Student: How does a nanobody cover a site where greasy leucines and isoleucines lie among positively charged side chains and loop backbone? The target is a Nitrospira transcriptional regulator, possibly just one domain: MEPIIPRDVGLFILKRIDSIAQLEAVLLLRQSPDTWWECKEVADRLYIPEKNCAPILAGLCGQGLLVCVNEQTKPVYRYRPDTGDLREMVDRLAYYYSKHLVPVSNLVHAKARTRIEGFARAFDLTSEE

The starting nanobody is: QVQLQESGGGLVQAGGSLRLSCKASGITDSILFTTWYRQAPGKERELVALILVDGDTNTVDSVKGRFTISRDNVQNTVYLEMNNLKPEDTAVYYCNAYSLSTAAPYWGQGTQVTVSS

The predicted pose of the binder on its target:
């Protein structure tokens, strides 16, 4: 049987996408790749508190999906995957999210539950490799 | 659809070892990751270990160094090797597999592990 989401996209979601808010943040900035965003602007578009959005954007920068620079007193963010392979993977993620919203959402929620109950804890405290 | 069957549980003395098996059947090439959980009487079910389709694994701190998760792709079986067992490891152990074909988890029936002192 053909999987609804390709295996490599599924692994990418498991390893890199922590929440729906994070997924929607990277895809929002992807739609306007030449635009620099402040955290408040992204938070307003996603209907989430700025305090929840800031760690999302910082994390996406740490993953090489966004670029972050300080402008005056505040960071600004723009979509810029570090490699062509990463850009292509995000393009495929955007496609499968748009075409298969519920399956992608289910996987993100399943991952989040796993991270909360044990997966994330193991990475946070004892990852020595 | 994926069907899971655990085996390998039983009664063992403290300090002993067991290997649990989770044999998958049905549309097994759709499995993205497999997880072992356990549930002691009167307690909530808790994560023990997981293995991704690419072979990456993770285990929770309380069993790290004692339990190892692995997979045999020919037998479609995920193992939980449990060493240096302690009475607090006594629980029903469940495996769970997440299917990309159905975007849903599937559970086994569970296998009892009892560790006596």
């Amino acid at each position: 049987m053909e999987p609804i989401i390709p295996r490599d996209v599924g692994l990418f979601i498991l390893k890199r996408i922590d929440s729906i808010a994070q997924l929607e943040a990277v895809l929002l900035l992807r739609q306007s790749p030449d635009t620099w965003w402040e955290c408040k602007e992204v938070a307003d578009r996603l209907y989430i508190p700025e305090k929840n959005c800031a760690p999302i954007l910082a994390g996406l920068c740490g993953q090489g999906l966004l670029v972050c620079v300080n402008e005056q007193t505040k960071p600004v963010y723009r979509y810029r995957p570090d490699t062509g392979d990463l850009r292509e993977m995000v393009d495929r993620l955007a496609y499968y999210y748009s075409k298969h919203l519920v399956p992608v959402s289910n996987l993100v929620h399943a991952k989040a539950r796993t991270r909360i109950e044990g997966f994330a804890r193991a990475f946070d405290l004892t990852s020595e490799e | 659809q994926v069907q899971l069957q655990e085996s390998g549980g039983g009664l063992v003395q403290a300090g002993g070892s067991l290997r649990l098996s989770c044999k998958a059947s049905g549309i097994t090439d759709s499995i993205l990751f497999t997880t072992w959980y356990r549930q002691a009487p009167g307690k909530e079910r808790e994560l023990v270990a997981l293995i991704l389709v690419d072979g990456d694994t993770n285990t929770v701190d309380s069993v790290k160094g004692r339990f190892t998760i692995s997979r045999d792709n020919v037998q479609n079986t995920v193992y939980l090797e449990m060493n240096n067992l302690k009475p607090e490891d006594t629980a029903v152990y469940y495996c769970n597999a997440y299917s990309l074909s159905t975007a849903a988890p599937y559970w086994g029936q569970g296998t009892q592990v009892t560790v006596s002192s």

Tutor: It has to bury hydrophobic surface without stranding polar groups. Every structure and change in binding here is computed, not measured. Numbering runs sequentially along each chain, without an antibody scheme. Each step alters the parent sequence, the best nanobody so far.

Student: In CDR3, Ala104 has no lasting target contact. What does p.Ala104Lys do?

Tutor: Predicted binding is essentially unchanged, so the parent sequence stays. Lysine finds no partner either, though the nanobody's Leu100 gains contact with target Arg7.

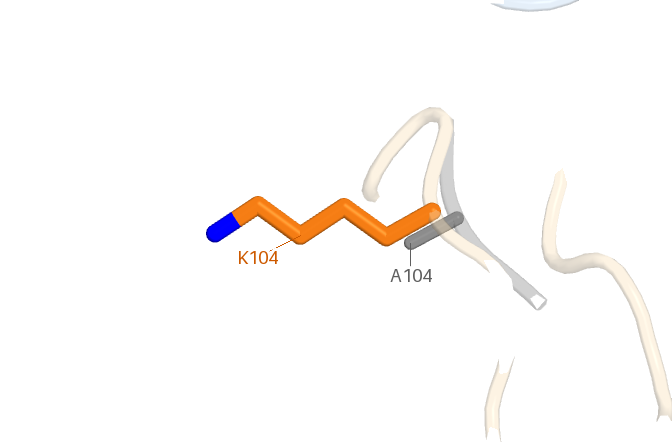
The replacement p.Ala104Lys, with the old side chain gray and the new orange; target residues, blue in close-ups, are too distant to appear. The close-ups each come from a single predicted structure, whose polar contacts are dashed; the text follows the consensus of the predictions, so the two can differ.

Student: CDR2's Asn58 rests against target Phe119. What about p.Asn58Arg?

Tutor: It is predicted to bind about as tightly and is not kept. Arginine only grazes target Ala122 and Leu125, apparently adding little.

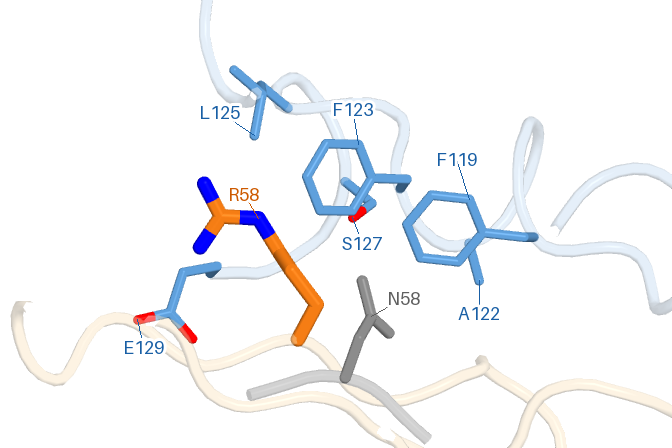
The replacement p.Asn58Arg, with target Phe119, Ala122, Phe123 and Leu125.

Student: And p.Leu50Gly, p.Asp56Phe and p.Ser101Phe together? In CDR2, Leu50 brushes target Thr114 and Phe119, and Asp56 forms a salt bridge with target Lys15. CDR3's Ser101 touches target Met1.

Tutor: This variant is predicted to bind far more weakly. No reliable pose emerges, so contacts cannot explain it, although removing a partner for Lys15 may contribute.

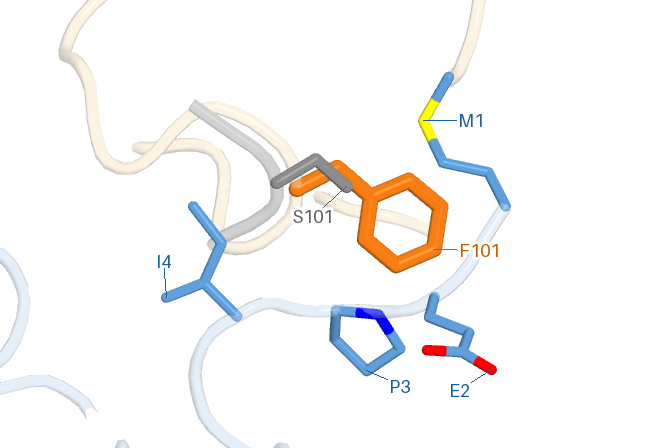
The replacement p.Ser101Phe, with target Met1, Glu2, Pro3 and Ile4.

Student: CDR1's Leu32 nestles among target Gly10, Leu11, Leu14 and Leu107. What if p.Leu32Tyr joins p.Leu50Ile and p.Ser101Val?

Tutor: Much weaker binding is predicted. Tyr32 hydrogen-bonds to the backbone of target Arg7 and Leu11, Ile50 meets target Ile116, Phe119 and Phe123, and Val101 touches target Met1 and Pro3. But the nanobody shifts, losing CDR3's hydrogen bonds to target Leu107 and Ile4. Tyrosine may be too bulky, though its effect is not isolated.

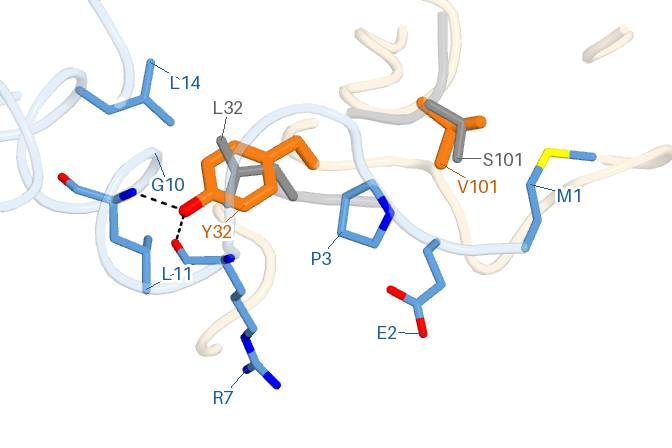
The replacements p.Leu32Tyr and p.Ser101Val, with target Met1, Pro3, Arg7, Leu11 and Leu14.

Student: CDR2's Leu52 lies against target Leu11 and Lys15. How does p.Leu52Pro fare?

Tutor: The prediction hardly moves, and the parent sequence stands. Proline contacts target Leu14 and Phe123 instead, plausibly an even hydrophobic trade.

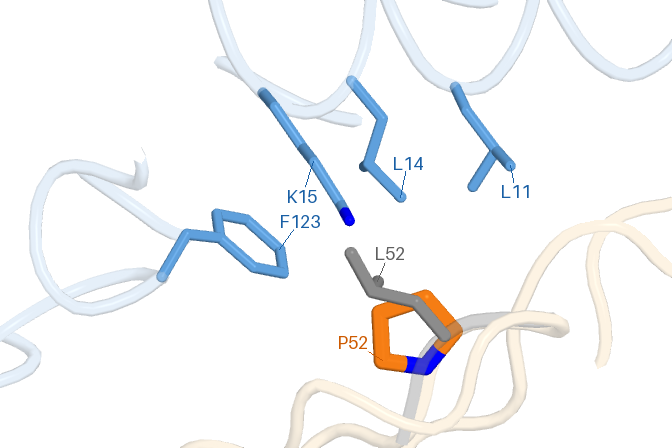
The replacement p.Leu52Pro, with target Leu11, Leu14, Lys15 and Phe123.

Student: What of p.Val53Pro, p.Ala103Ser and p.Ala104Gly? CDR2's Val53 touches target Arg7 and Leu11. CDR3's Ala103 meets target Pro103 and hydrogen-bonds through its backbone to target Asn106, while Ala104 is free.

Tutor: Together they are predicted to bind more weakly. Pro53 and Ser103 merely skim those partners, Gly104 stays free, and the backbone bond to target Ile4 disappears. Altered loop shape could be responsible.

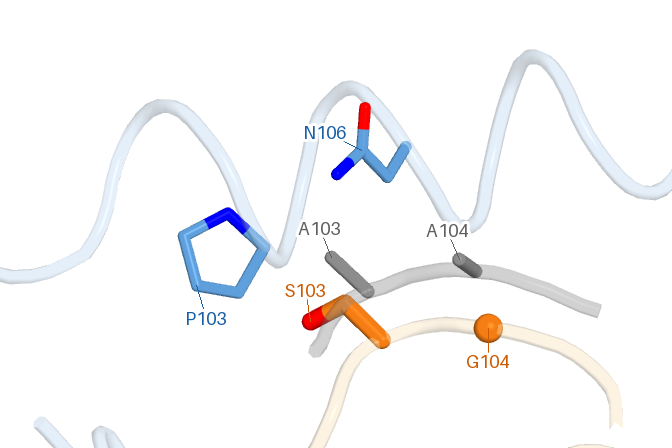
The replacements p.Ala103Ser and p.Ala104Gly, with target Pro103 and Asn106.

Student: CDR3's Tyr98 covers target Leu107 and Ala110 and hydrogen-bonds to that leucine's backbone. What happens with p.Tyr98Met?

Tutor: Predicted binding weakens. Methionine still touches Leu107, but loses Ala110 and the hydrogen bond, and the nanobody moves. A flexible chain probably covers this helix less well than a ring.

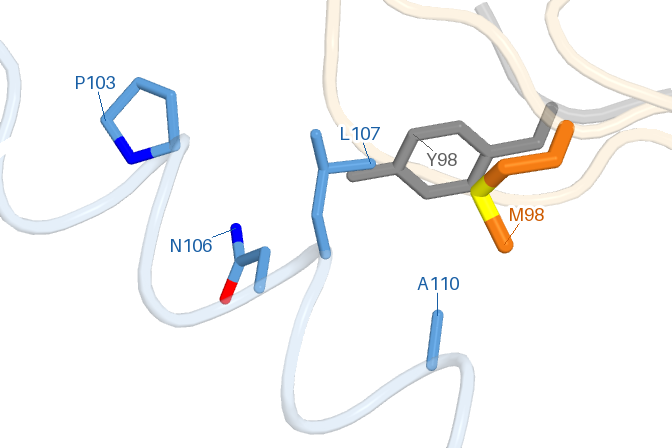
The replacement p.Tyr98Met, with target Pro103, Asn106, Leu107 and Ala110.

Student: And p.Tyr98Val, at the same spot?

Tutor: It too is predicted to bind more weakly than the parent sequence. Valine scarcely reaches target Leu107, suggesting it is too short.

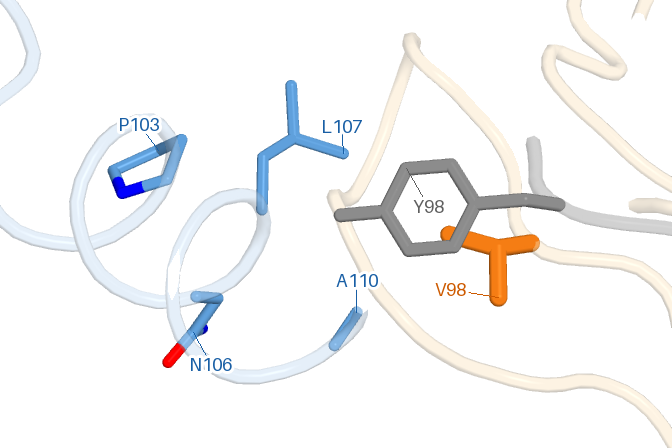
The replacement p.Tyr98Val, with target Pro103, Asn106, Leu107 and Ala110.

Student: Suppose p.Leu52Pro returns alongside p.Tyr98Phe, changing both of those contact patches?

Tutor: The pair is predicted to bind more tightly and becomes the parent sequence. Pro52 touches target Leu14, and Phe98 covers target Asn106, Leu107 and Ala110. The nanobody's Leu100 gains a backbone bond with target Ile5, although Asp56 loses its salt bridge. Since proline alone is neutral, phenylalanine or the pairing likely helps. The ring seems to matter more than tyrosine's hydroxyl.

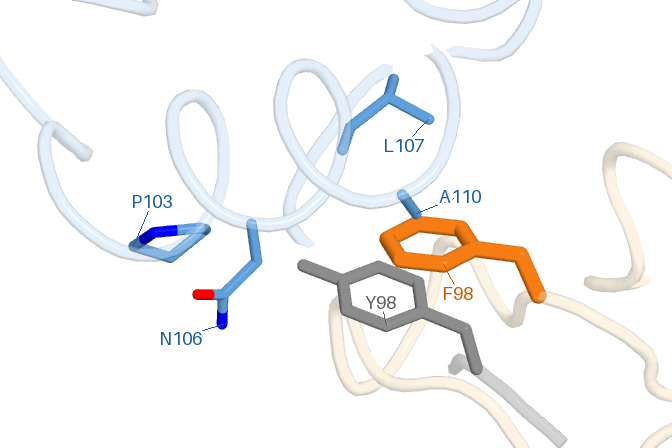
The replacement p.Tyr98Phe, with target Pro103, Asn106, Leu107 and Ala110.

Student: Leu32 and Phe98 sit on their hydrophobic patches, and Ser101 now grazes target Pro3 and Ile4. What about p.Leu32Gln, p.Phe98Met and p.Ser101Leu?

Tutor: The prediction is far weaker binding, with no dependable pose to inspect. Burying a polar glutamine and losing the ring are plausible costs, but this step cannot separate them.

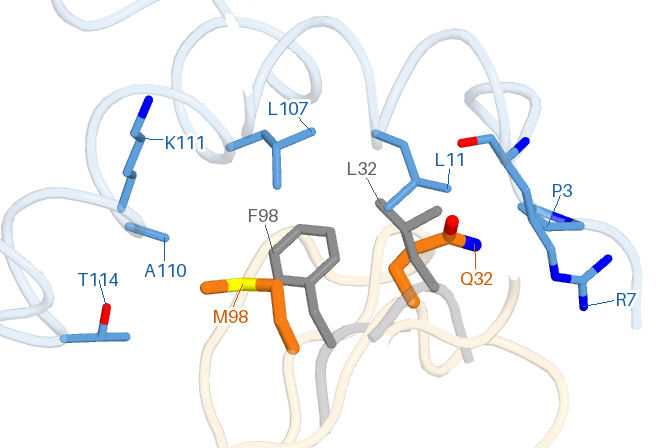
The replacements p.Leu32Gln and p.Phe98Met, with target Arg7, Leu11, Leu107 and Ala110.

Student: CDR2's Asp54 touches target Leu11 and pairs with target Lys15. What does p.Asp54Phe do?

Tutor: The nanobody is predicted to bind much more weakly. The ring lies against target Arg7 and Leu11, but the salt bridge is gone and the pose changes. Hydrophobic contact apparently cannot replace that charge pairing.

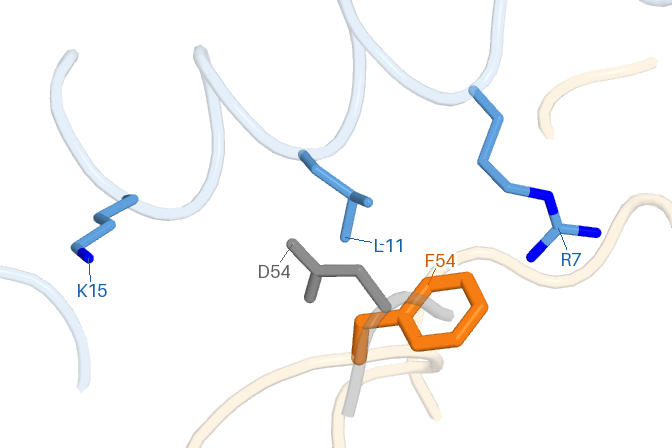
The replacement p.Asp54Phe, with target Arg7, Leu11 and Lys15.

Student: CDR1's Ser30 has no consistent partner. What about p.Ser30Asp?

Tutor: Tighter binding is predicted, and the replacement is carried forward. Aspartate meets target Pro3, while the backbone bond to target Ile5 lapses. The new contact may help, as may negative charge near a basic site, though no new salt bridge appears.

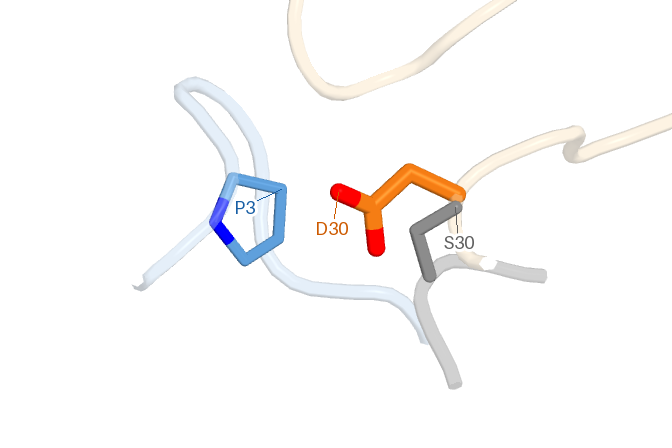
The replacement p.Ser30Asp, with target Pro3.

Student: Ile27, also in CDR1, lacks a regular contact too. And p.Ile27Leu?

Tutor: Predicted binding stays level, so it is not adopted. Leucine likewise finds no partner, which probably explains why.

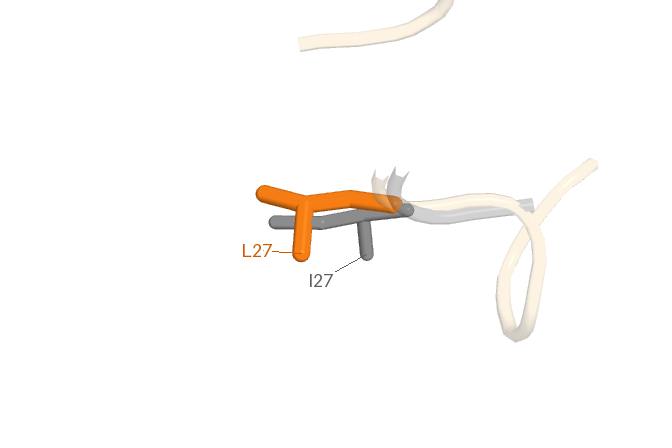
The replacement p.Ile27Leu, with no target residue near enough to draw.

Student: CDR3's Leu100 bonds backbone to backbone with target Ile4 and leans on target Ile5 and Arg7. What follows from p.Leu100Gly?

Tutor: It is predicted to bind far more weakly. Glycine makes backbone bonds with Ile4 and Ile5, but the side-chain packing vanishes and the nanobody shifts, losing contacts with target Leu11, Leu14 and Asn106. Leucine probably braces the loop.

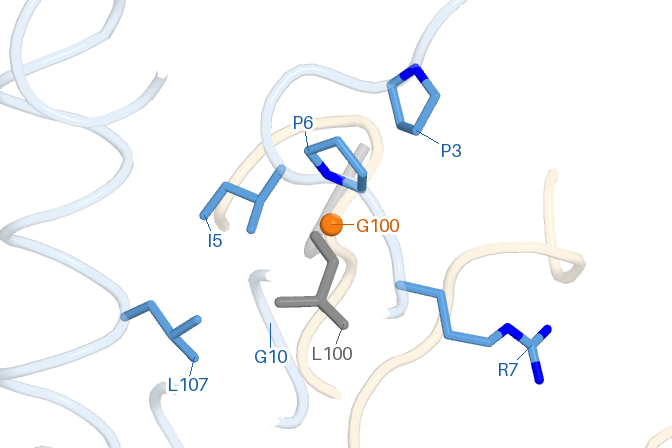
The replacement p.Leu100Gly, with target Pro3, Ile5, Pro6 and Arg7.

Student: Asn58 now just brushes target Ala122, and CDR3's Ser99 has no stable contact. How do p.Asn58Arg and p.Ser99Ala fare?

Tutor: This pair is predicted to bind more weakly. Arg58 hydrogen-bonds to target Thr114's backbone and Ala99 stays unengaged, but the contact with target Pro3 and the bond to target Ile4 are lost. Serine might support CDR3's shape, though it is never replaced alone.

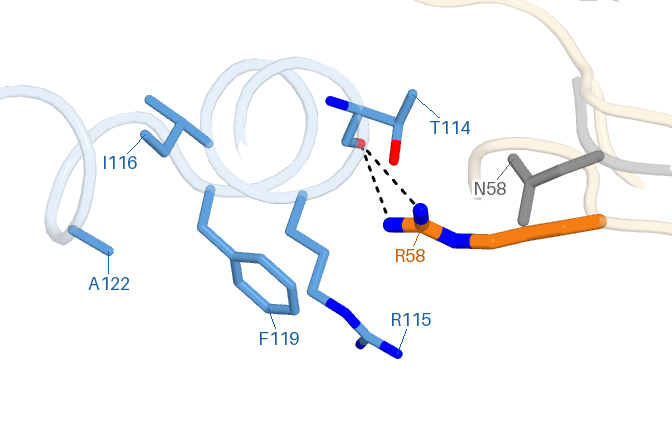
The replacement p.Asn58Arg, with target Thr114, Ile116, Phe119 and Ala122.

Student: CDR3's Pro105 skims target Arg113. What if p.Pro105Ser accompanies p.Ile27Leu and p.Asn58Arg?

Tutor: That combination is predicted to bind more tightly, and all three enter the parent sequence. Arg58 lies along target Ile116 and Phe119 and hydrogen-bonds to the latter's backbone. Ser105 grazes target Ala110, and Leu27 remains free. Arginine's long chain and polar tip may suit this loop, but it brings no gain in earlier steps, so the credit belongs to the combination.

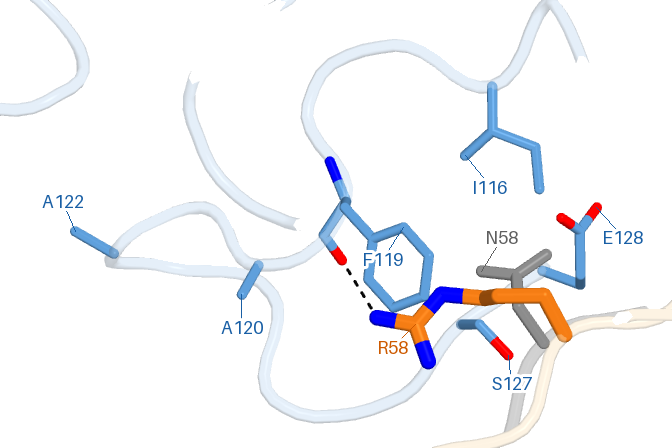
The replacement p.Asn58Arg, with target Ile116, Phe119, Ala120 and Ala122.

Student: Which design is best overall?

Tutor: That one, carrying p.Ile27Leu, p.Ser30Asp, p.Leu52Pro, p.Asn58Arg, p.Tyr98Phe and p.Pro105Ser. It has a confidently modelled interface and is predicted to bind far more tightly than the start: QVQLQESGGGLVQAGGSLRLSCKASGLTDDILFTTWYRQAPGKERELVALIPVDGDTRTVDSVKGRFTISRDNVQNTVYLEMNNLKPEDTAVYYCNAFSLSTAASYWGQGTQVTVSS

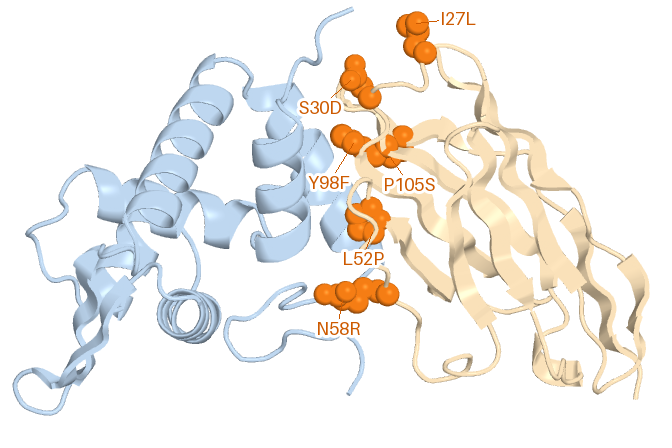
The final complex, with the target pale blue, the nanobody pale orange and side chains that differ from the start as orange spheres.

Student: So what does this target want from a binder?

Tutor: The predictions favor a hydrophobic center: phenylalanine at 98 over target Leu107 and Ala110, leucine at 100 against target Ile5 and Arg7 with its backbone bonded to Ile4, and probably leucine at 32 beside target Gly10 and Leu11. Around it, they favor Asp54, and perhaps Asp56, facing target Lys15, along with Asp30 beside target Pro3. Pro52 is tolerated, and Arg58 near target Phe119 is favored only in combination. They argue against trading the ring at 98 for a short or flexible chain, stripping the side chain from 100, or making 54 aromatic, and, less certainly, against bulky or polar residues at 32.